Nanobody design against a Harpactorini secreted venom protein

The starting design was a 120-residue nanobody (VHH) that had no reliably predicted position on its target, secreted venom protein family 3 protein from Harpactorini (possibly a single domain of it). Nothing was measured in the lab: all structures were modelled, and each outcome was judged from the computed interface.

Target sequence: MYGKLACLLLFVSAISAASLPQHQNHQHLTPHKDECVKGQDHSLKLGTRVNGDRQVYEFALGMSSSNSVLEKDWTFNSDLLGSGETITYLEVLDNEHGQGGCASVVEGGVGQKFVKLHFKTANNGSFNYVVNVYGK

Starting nanobody: QVQLQESGGGLVQAGGSLRLSCAASGSISDFNNYGWYRQAPGKQRELLASILHNGYTSYADSVKDRFTISRDNAKNTVYLQINSLKPEDTAVYYCNSAFFSDGDTGEQYWGQGTQVTVSS

A model of the two together, with the target as the first chain:
Amino acid sequence: MYGKLACLLLFVSAISAASLPQHQNHQHLTPHKDECVKGQDHSLKLGTRVNGDRQVYEFALGMSSSNSVLEKDWTFNSDLLGSGETITYLEVLDNEHGQGGCASVVEGGVGQKFVKLHFKTANNGSFNYVVNVYGK
Amino acid sequence: QVQLQESGGGLVQAGGSLRLSCAASGSISDFNNYGWYRQAPGKQRELLASILHNGYTSYADSVKDRFTISRDNAKNTVYLQINSLKPEDTAVYYCNSAFFSDGDTGEQYWGQGTQVTVSS
Repeated sequence: MYGKLACLLLFVSAISAASLPQHQNHQHLTPHKDECVKGQDHSLKLGTRVNGDRQVYEFALGMSSSNSVLEKDWTFNSDLLGSGETITYLEVLDNEHGQGGCASVVEGGVGQKFVKLHFKTANNGSFNYVVNVYGK
Repeated sequence: QVQLQESGGGLVQAGGSLRLSCAASGSISDFNNYGWYRQAPGKQRELLASILHNGYTSYADSVKDRFTISRDNAKNTVYLQINSLKPEDTAVYYCNSAFFSDGDTGEQYWGQGTQVTVSS
């Protein structure tokens, strides 16, 4: 779907995470970012607020694991969790201040009615995020 | 499964206040988040306020100075205090519960709604 567009946006909006295909950094175009950097903010912010949009959904996601890496997907769908809005802006805010897991977008997002997020812990750790979805 | 029962709606004069309650029962998770929504005739349902399992609250701009969400975890109940009511606040008010569990599920549940009618 817009996964191809999200990959293209990696060139433009790689600040949003560059999370998918093996990014072959040939001589310094961008650093490889397969993992969130411990000690730095792990938040994602995608898109921009637009005139007339509104907060559609807010959801706190937290899990912890012992002795293993934990991976989890979660999907927001505006037909189910909202009123059919198209996503304009998405925040996935890190509540562990860079000490925990990592979040990425695997499908959908801005311009779509849905977004699928992937969460992965740091070694034997936890993740704790607040997802804020805006749309119209 | 989670069951939600709203109460506290009714007819109120403009400028008045109501406290809405949402009693949750069933299999309640430690990661249970709650939201209050409303839907007026002919309009889309809108999110008014939310309170997350970690205690974080947020509000729609349209109501942030007049509405307050709170929860009592001992009673599994979420409240929405709605003050300075206007005729435009007339709607059915719904409670929503959503949680994130281990596995690929983000389950959400809705109550039946409670009517708030604000006369001028």

Residues are numbered sequentially along each chain, not by an antibody scheme. Every mutation was in the nanobody and was made on the baseline, the best design up to that point.

Design 1. Asn32→Val + Tyr56→Arg was predicted to stabilize the complex. Val32, in CDR1, made no consistent contact, and Arg56, in CDR2, only grazed target Asn95. These contacts did not explain the gain, and neither mutation could be credited alone. Both were carried into the baseline, in which CDR3 lay against target Tyr57, Phe59 and the stretch from Lys72 to Thr75.

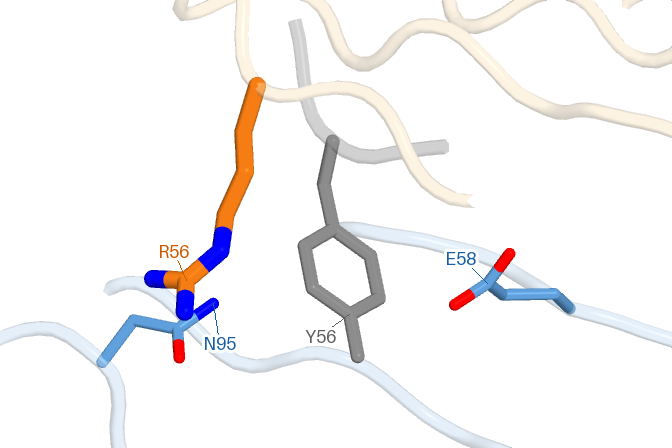
Tyr56→Arg near target Glu58 and Asn95, with the old side chain in gray, the new one in orange and target residues in blue. The close-ups each come from a single predicted structure, whose polar contacts are dashed; the text counts only contacts that most of the models share.

Design 2. Phe100→Arg + Gln108→Tyr was expected to hurt badly, and the nanobody no longer had a reliable placement. In CDR3, Phe100 had rested against target Leu61, Lys72, Asp73 and Trp74. Gln108 had hydrogen-bonded to target Tyr57 and the Thr75 backbone while lying against Tyr57, Trp74 and Leu81. Arginine probably suited the largely nonpolar patch poorly, and tyrosine may have been too bulky, but either could have caused the loss.

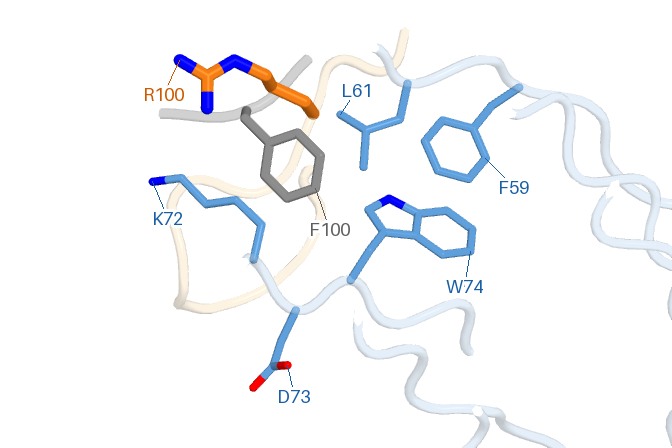
Phe100→Arg with target Phe59, Leu61, Lys72, Asp73 and Trp74.

Design 3. Ser58→Arg + Ala98→Leu was predicted to destabilize the complex. Ser58, in CDR2, had brushed target Glu58, yet arginine formed no lasting contact despite its opposite charge. In CDR3, Leu98 touched target Phe59 as alanine had, without reaching new partners. Nearby, the backbone of nanobody Gly103 gained a hydrogen bond to target Lys72, and nanobody Phe100 lost touch with target Asp73. The cost could not be assigned to one mutation.

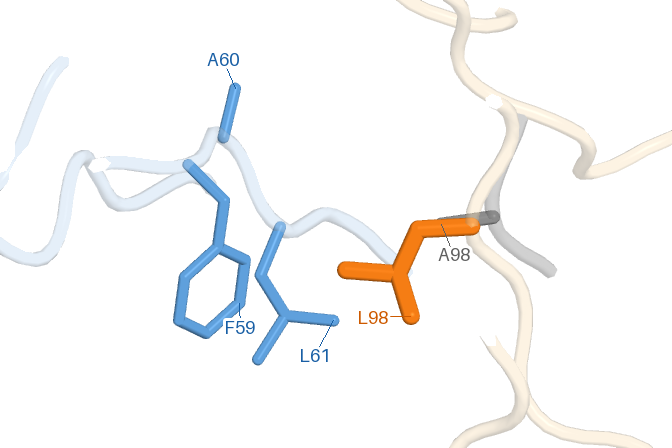
Ala98→Leu with target Phe59, Ala60 and Leu61, the old nanobody laid onto the new pose.

Design 4. His53→Ser + Asp104→Asn + Gln108→Asp was predicted to destabilize the complex severely, leaving its arrangement uncertain. His53, in CDR2, had lain against target Gly62 and hydrogen-bonded to its backbone. Asp104, in CDR3, had shared a backbone-to-backbone hydrogen bond with target Asp73. With these changed together with Gln108, three points of attachment were altered at once, and their effects could not be separated.

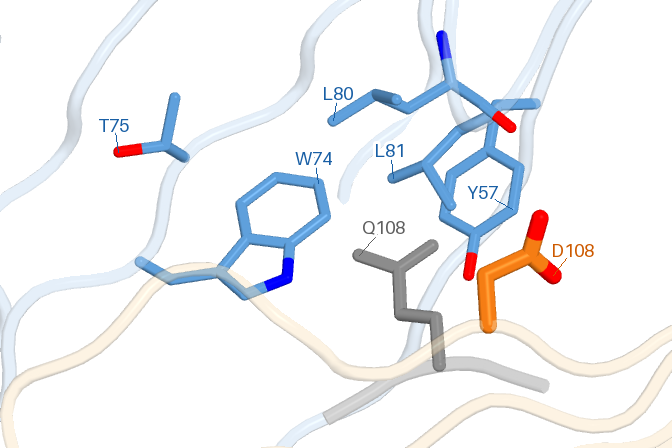
Gln108→Asp with target Tyr57, Trp74, Thr75, Leu80 and Leu81.

Design 5. Asp102→Asn + Thr105→Pro was expected to hurt a great deal, and no dependable pose emerged. These CDR3 residues had only skimmed target Lys72 and Asp73, respectively, so lost contacts explained little. Proline restricts the backbone and lacks an amide hydrogen, which may have disturbed the loop beside the bond from nanobody Asp104 to target Asp73. Removing a negative charge near target Lys72 could also have contributed.

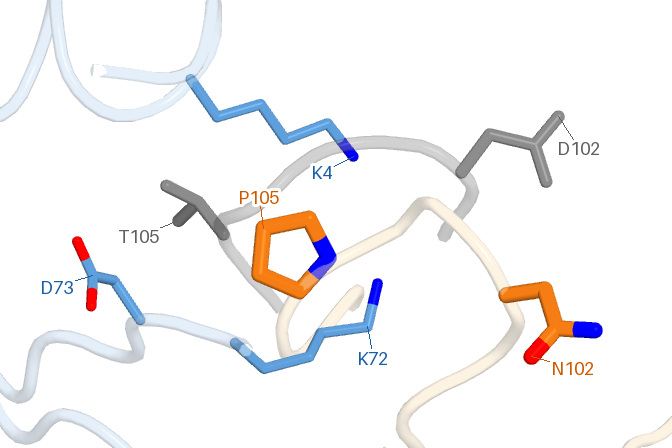
Thr105→Pro and Asp102→Asn with target Lys4, Lys72 and Asp73.

Design 6. With Arg56→Asn + Gln108→Val, the complex was predicted to be greatly destabilized, and the model could not place the nanobody with confidence. Valine's side chain cannot form the hydrogen bonds that Gln108 had made to target Tyr57 and Thr75, a plausible cause. However, the design also removed the arginine introduced in design 1, which may have mattered more than its faint contact with target Asn95 suggested.

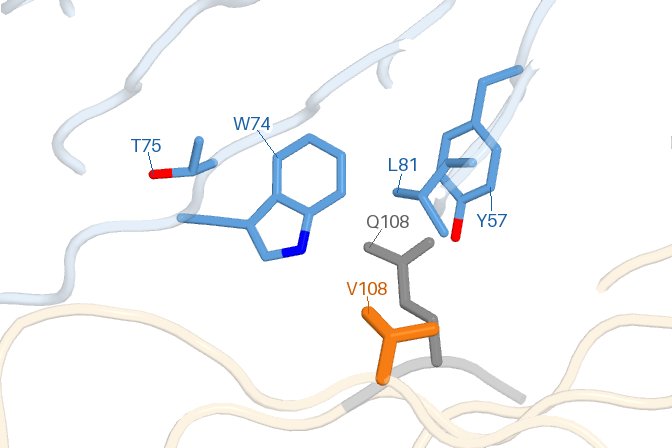
Gln108→Val with target Tyr57, Trp74, Thr75 and Leu81.

Design 7. Phe31→Leu + Leu52→Phe was expected to hurt, and the pose became unreliable. Phe31, in CDR1, had been in marginal contact with target Gly62, while Leu52, in CDR2, had sat against target Ala60. Both positions stayed hydrophobic, so shape was the likelier problem, perhaps a rigid ring fitting poorly where leucine had been.

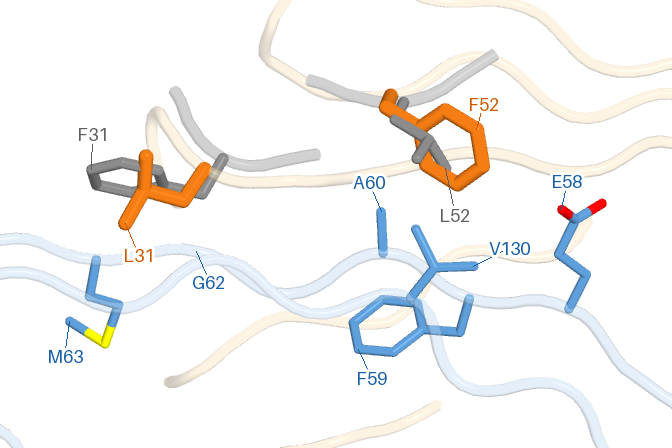
Leu52→Phe and Phe31→Leu with target Glu58, Phe59, Ala60, Gly62, Met63 and Val130.

Design 8. Ala98→Leu + Asp104→Gly + Gln108→Asp was predicted to stabilize the complex greatly. Where Ala98 had reached only target Phe59, leucine now nestled against Tyr57, Phe59 and Trp74, an aromatic cluster well suited to a nonpolar side chain. Gly104 kept the backbone bond to target Asp73 and removed a negative charge from its vicinity. Asp108 hydrogen-bonded to target Tyr57 and Trp74 and still touched Leu81, giving up the bond to Thr75. Nanobody Asn33 and Leu52 also came into contact with target Phe59, while Phe100 lost target Asp73.

Leu98 and Asp108 had each appeared in a design that fared worse, so their value seemed to depend on the accompanying mutations. One possibility was that shortening residue 108 left room for leucine among the rings. All three mutations joined the baseline.

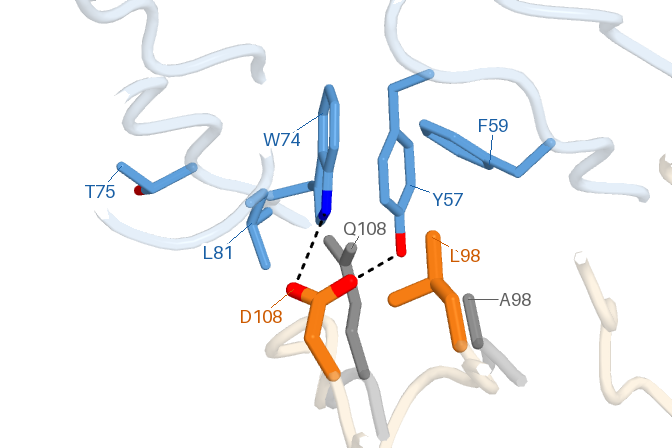
Gln108→Asp and Ala98→Leu with target Tyr57, Phe59, Trp74, Thr75 and Leu81.

Design 9. Ser101→Lys + Asp108→Glu was expected to hurt severely, with no trustworthy placement remaining. Ser101, in CDR3, had lightly touched target Lys72, so lysine may have met repulsion there. Glutamate kept the charge of Asp108 but added a methylene group, possibly carrying the carboxylate past its hydrogen-bonding positions at target Tyr57 and Trp74. Neither explanation was tested alone.

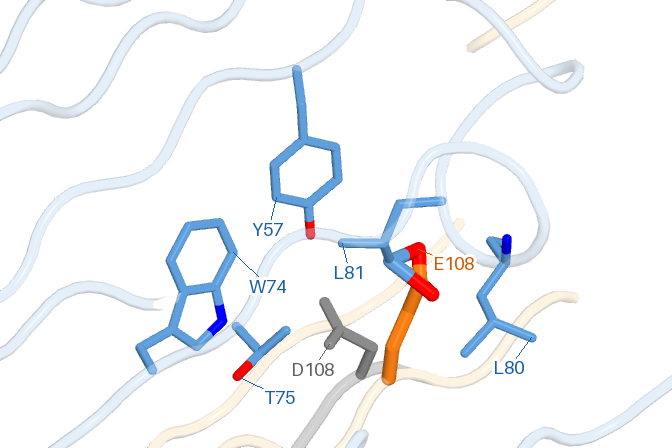
Asp108→Glu with target Tyr57, Trp74, Thr75, Leu80 and Leu81.

Design 10. Asp30→Gly + Thr57→Ile was expected to help. Neither position, in CDR1 and CDR2 respectively, held a steady contact before or after. Nanobody Asn54, however, newly rested on target Ala60 and hydrogen-bonded to target Asn128. The benefit may therefore have been indirect, through the positioning of CDR2. This design became the baseline.

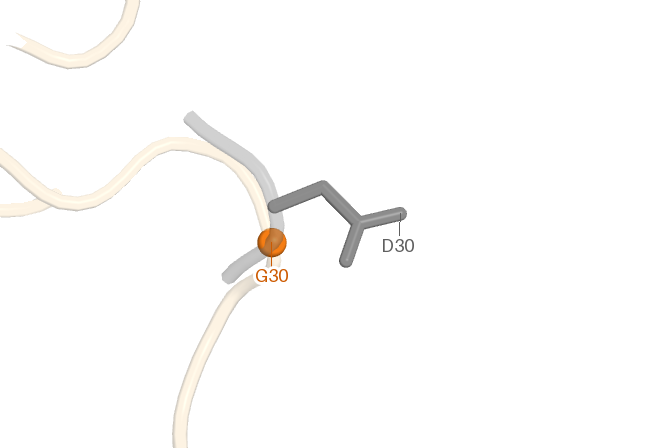
Asp30→Gly, with no target residue close enough to be drawn.

Design 11. Ile28→Val + Gly103→Ser was predicted to destabilize the complex. These CDR1 and CDR3 positions had no persistent target contact with either the old or the new residues. The bond between nanobody Asn54 and target Asn128 disappeared, but the contacts did not show how either mutation led to this.

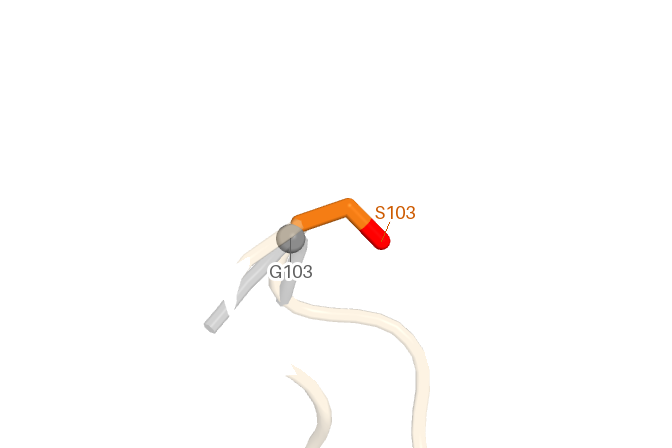
Gly103→Ser, with no target residue near enough to appear.

Design 12. Gly103→Ser + Thr105→Asp left predicted stability about the same. Ser103 grazed target Lys72. Asp105 pressed closer to target Asp73 than threonine had and hydrogen-bonded to its backbone, at the price of bringing like charges together. The backbones of nanobody Asp102 and Gly104 gained bonds to target Lys72, while the Gly104 bond to target Asp73 and the Asn54 bond to target Asn128 were lost. Gains and losses apparently cancelled, and the baseline stood.

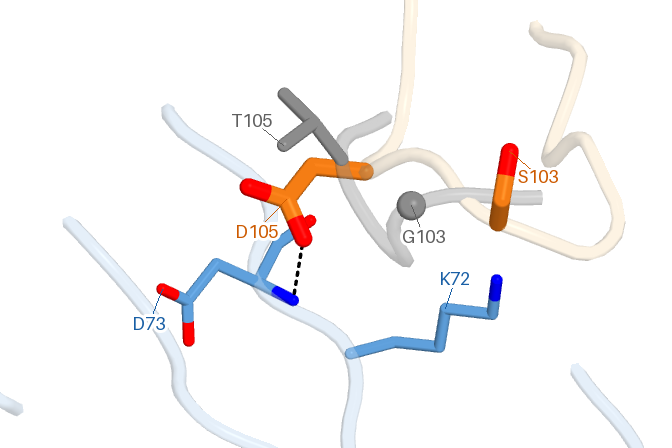
Thr105→Asp and Gly103→Ser with target Lys72 and Asp73.

Design 13. Phe31→Ile + His53→Ser was expected neither to help nor to hurt. Residue 31 stayed clear of the target. His53 had by now been hydrogen-bonding to the backbones of target Ala60 and Gly62 and touching Ala60 and Leu61; serine kept only the bond to Ala60. Nanobody Val32 met target Phe59, and nanobody Asn33 traded its contacts with target Ala60 for hydrogen bonds to Tyr57 and the Glu58 backbone. Nanobody Asn54 again lost target Asn128. The mutations were not kept.

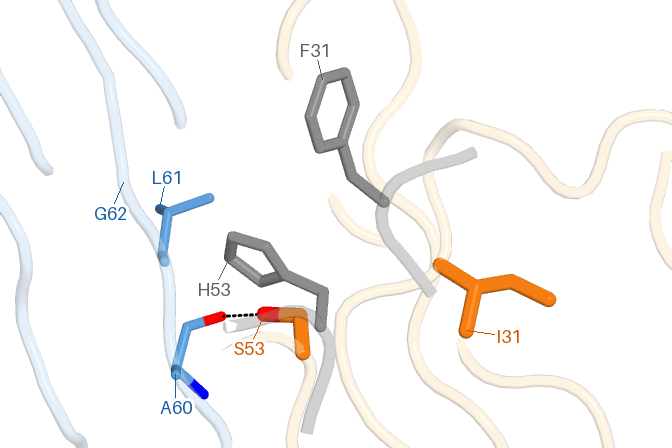
His53→Ser and Phe31→Ile with target Ala60, Leu61 and Gly62.

Design 14. His53→Ser + Ser101→Asn was predicted to stabilize the complex. Ser53 again kept just the bond to the target Ala60 backbone, suggesting that a small hydroxyl side chain sufficed here. Asn101 skimmed target Lys72 as serine had, and nanobody Asn33 lost its close packing against target Ala60. These contacts did not account for the improvement. The contrast with design 13 could have come from adding Asn101 or from keeping Phe31. Both mutations were carried forward.

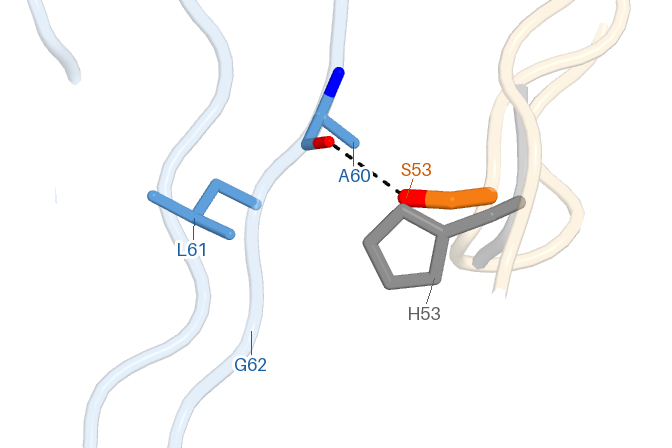
His53→Ser with target Ala60, Leu61 and Gly62.

Design 15. Asn54→Asp + Leu98→Met was predicted to destabilize the complex strongly, and the nanobody shifted on the target. Residue 54 left target Ala60 and hydrogen-bonded to Ser64. Met98 kept target Phe59 and Trp74 but exchanged Tyr57 for Leu61. In the framework, Tyr37 moved its hydrogen bond from the backbone of target Val56 to that of Glu58, and Arg45 lost its bond to target Ser83. Nanobody Asn33 left target Phe59, while Phe31 and Leu47 met target Met63 and Glu58, respectively. The nanobody seemed to have slid along the strand into a poorer fit, which either mutation might have triggered.

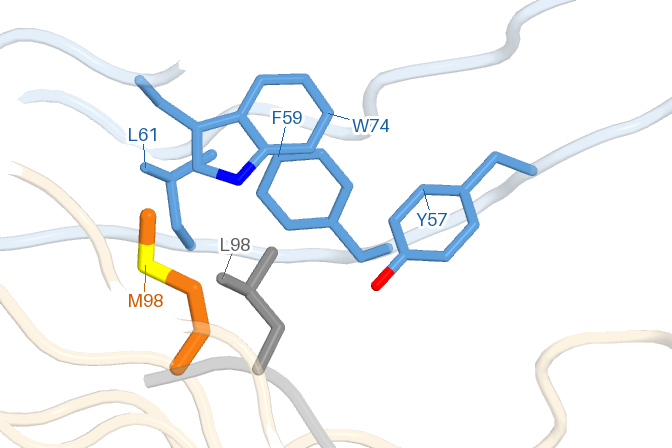
Leu98→Met with target Tyr57, Phe59, Leu61 and Trp74.

Design 16. Asn54→Ser + Gly104→Ser was expected to hurt substantially. Neither serine held a steady contact: residue 54 lost target Ala60, and residue 104 lost its backbone bond to target Asp73. Nanobody Tyr37 also lost its bond to target Val56. Serine may have been too short at 54 or may have changed the loop's shape at 104, although aspartate had earlier supported that backbone bond, so glycine was not strictly required.

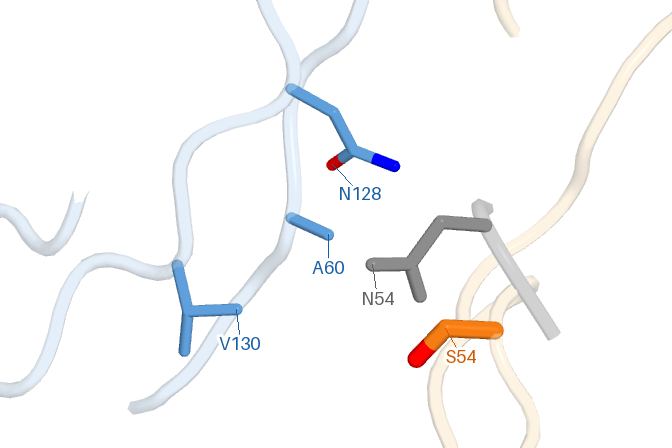
Asn54→Ser with target Ala60, Asn128 and Val130.

Design 14 was the best overall, with a confidently modelled interface and a complex predicted to be far more stable than the starting one. It carried Asp30→Gly + Asn32→Val + His53→Ser + Tyr56→Arg + Thr57→Ile + Ala98→Leu + Ser101→Asn + Asp104→Gly + Gln108→Asp.

Final nanobody: QVQLQESGGGLVQAGGSLRLSCAASGSISGFVNYGWYRQAPGKQRELLASILSNGRISYADSVKDRFTISRDNAKNTVYLQINSLKPEDTAVYYCNSLFFNDGGTGEDYWGQGTQVTVSS

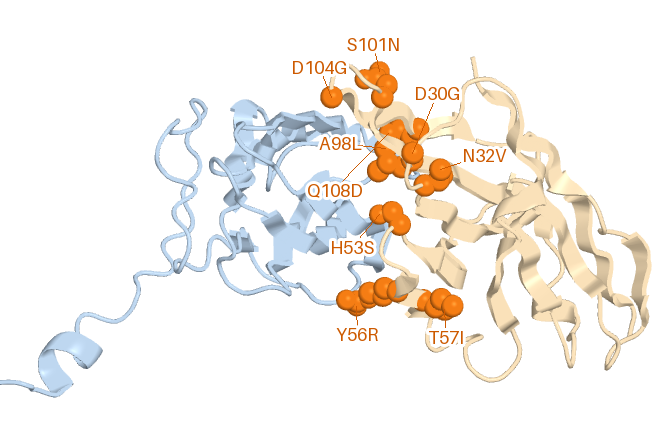
The whole final complex, with the target in pale blue, the nanobody in pale orange and side chains that differ from the start as orange spheres.

The predictions favored a binder that covered the target strand from Arg54 to Leu61 and the neighboring strand around Trp74. At the center, target Tyr57, Phe59 and Trp74 were best met by nonpolar side chains: Leu98 against all three, Phe100 reaching on toward Leu61 and Lys72, and Leu52 lying over target residues 58 to 60. Short polar side chains suited the rim, with nanobody Asp108 hydrogen-bonding to target Trp74 and Asn96 to target Tyr57. Nanobody Gly104 and Gly106 paired backbone to backbone with target Asp73.

Around target Ala60, the favored residues were small and neutral, with Asn33 and Ser53 bonding to its backbone and Asn54 resting against it. Target Glu58 took a salt bridge from nanobody Arg56 and a hydrogen bond from Ser50. The framework extended the interface: Tyr37 bonded to target Val56, Leu47 lay against Gln55, Gln44 and Arg45 engaged the Arg54 and Ser83 region, and Trp110 met the helical Leu80 and Leu81.

The predictions disfavored designs with positive charge at nanobody positions 100 or 101, proline at 105, serine at 104, phenylalanine at 52, methionine at 98, a replacement for Asn54, or tyrosine, valine or glutamate at 108. Each was tried only alongside another mutation, so these are cautions rather than isolated effects. The largest predicted gain came from changing positions 98, 104 and 108 together, which favors designing that face of CDR3 as a unit.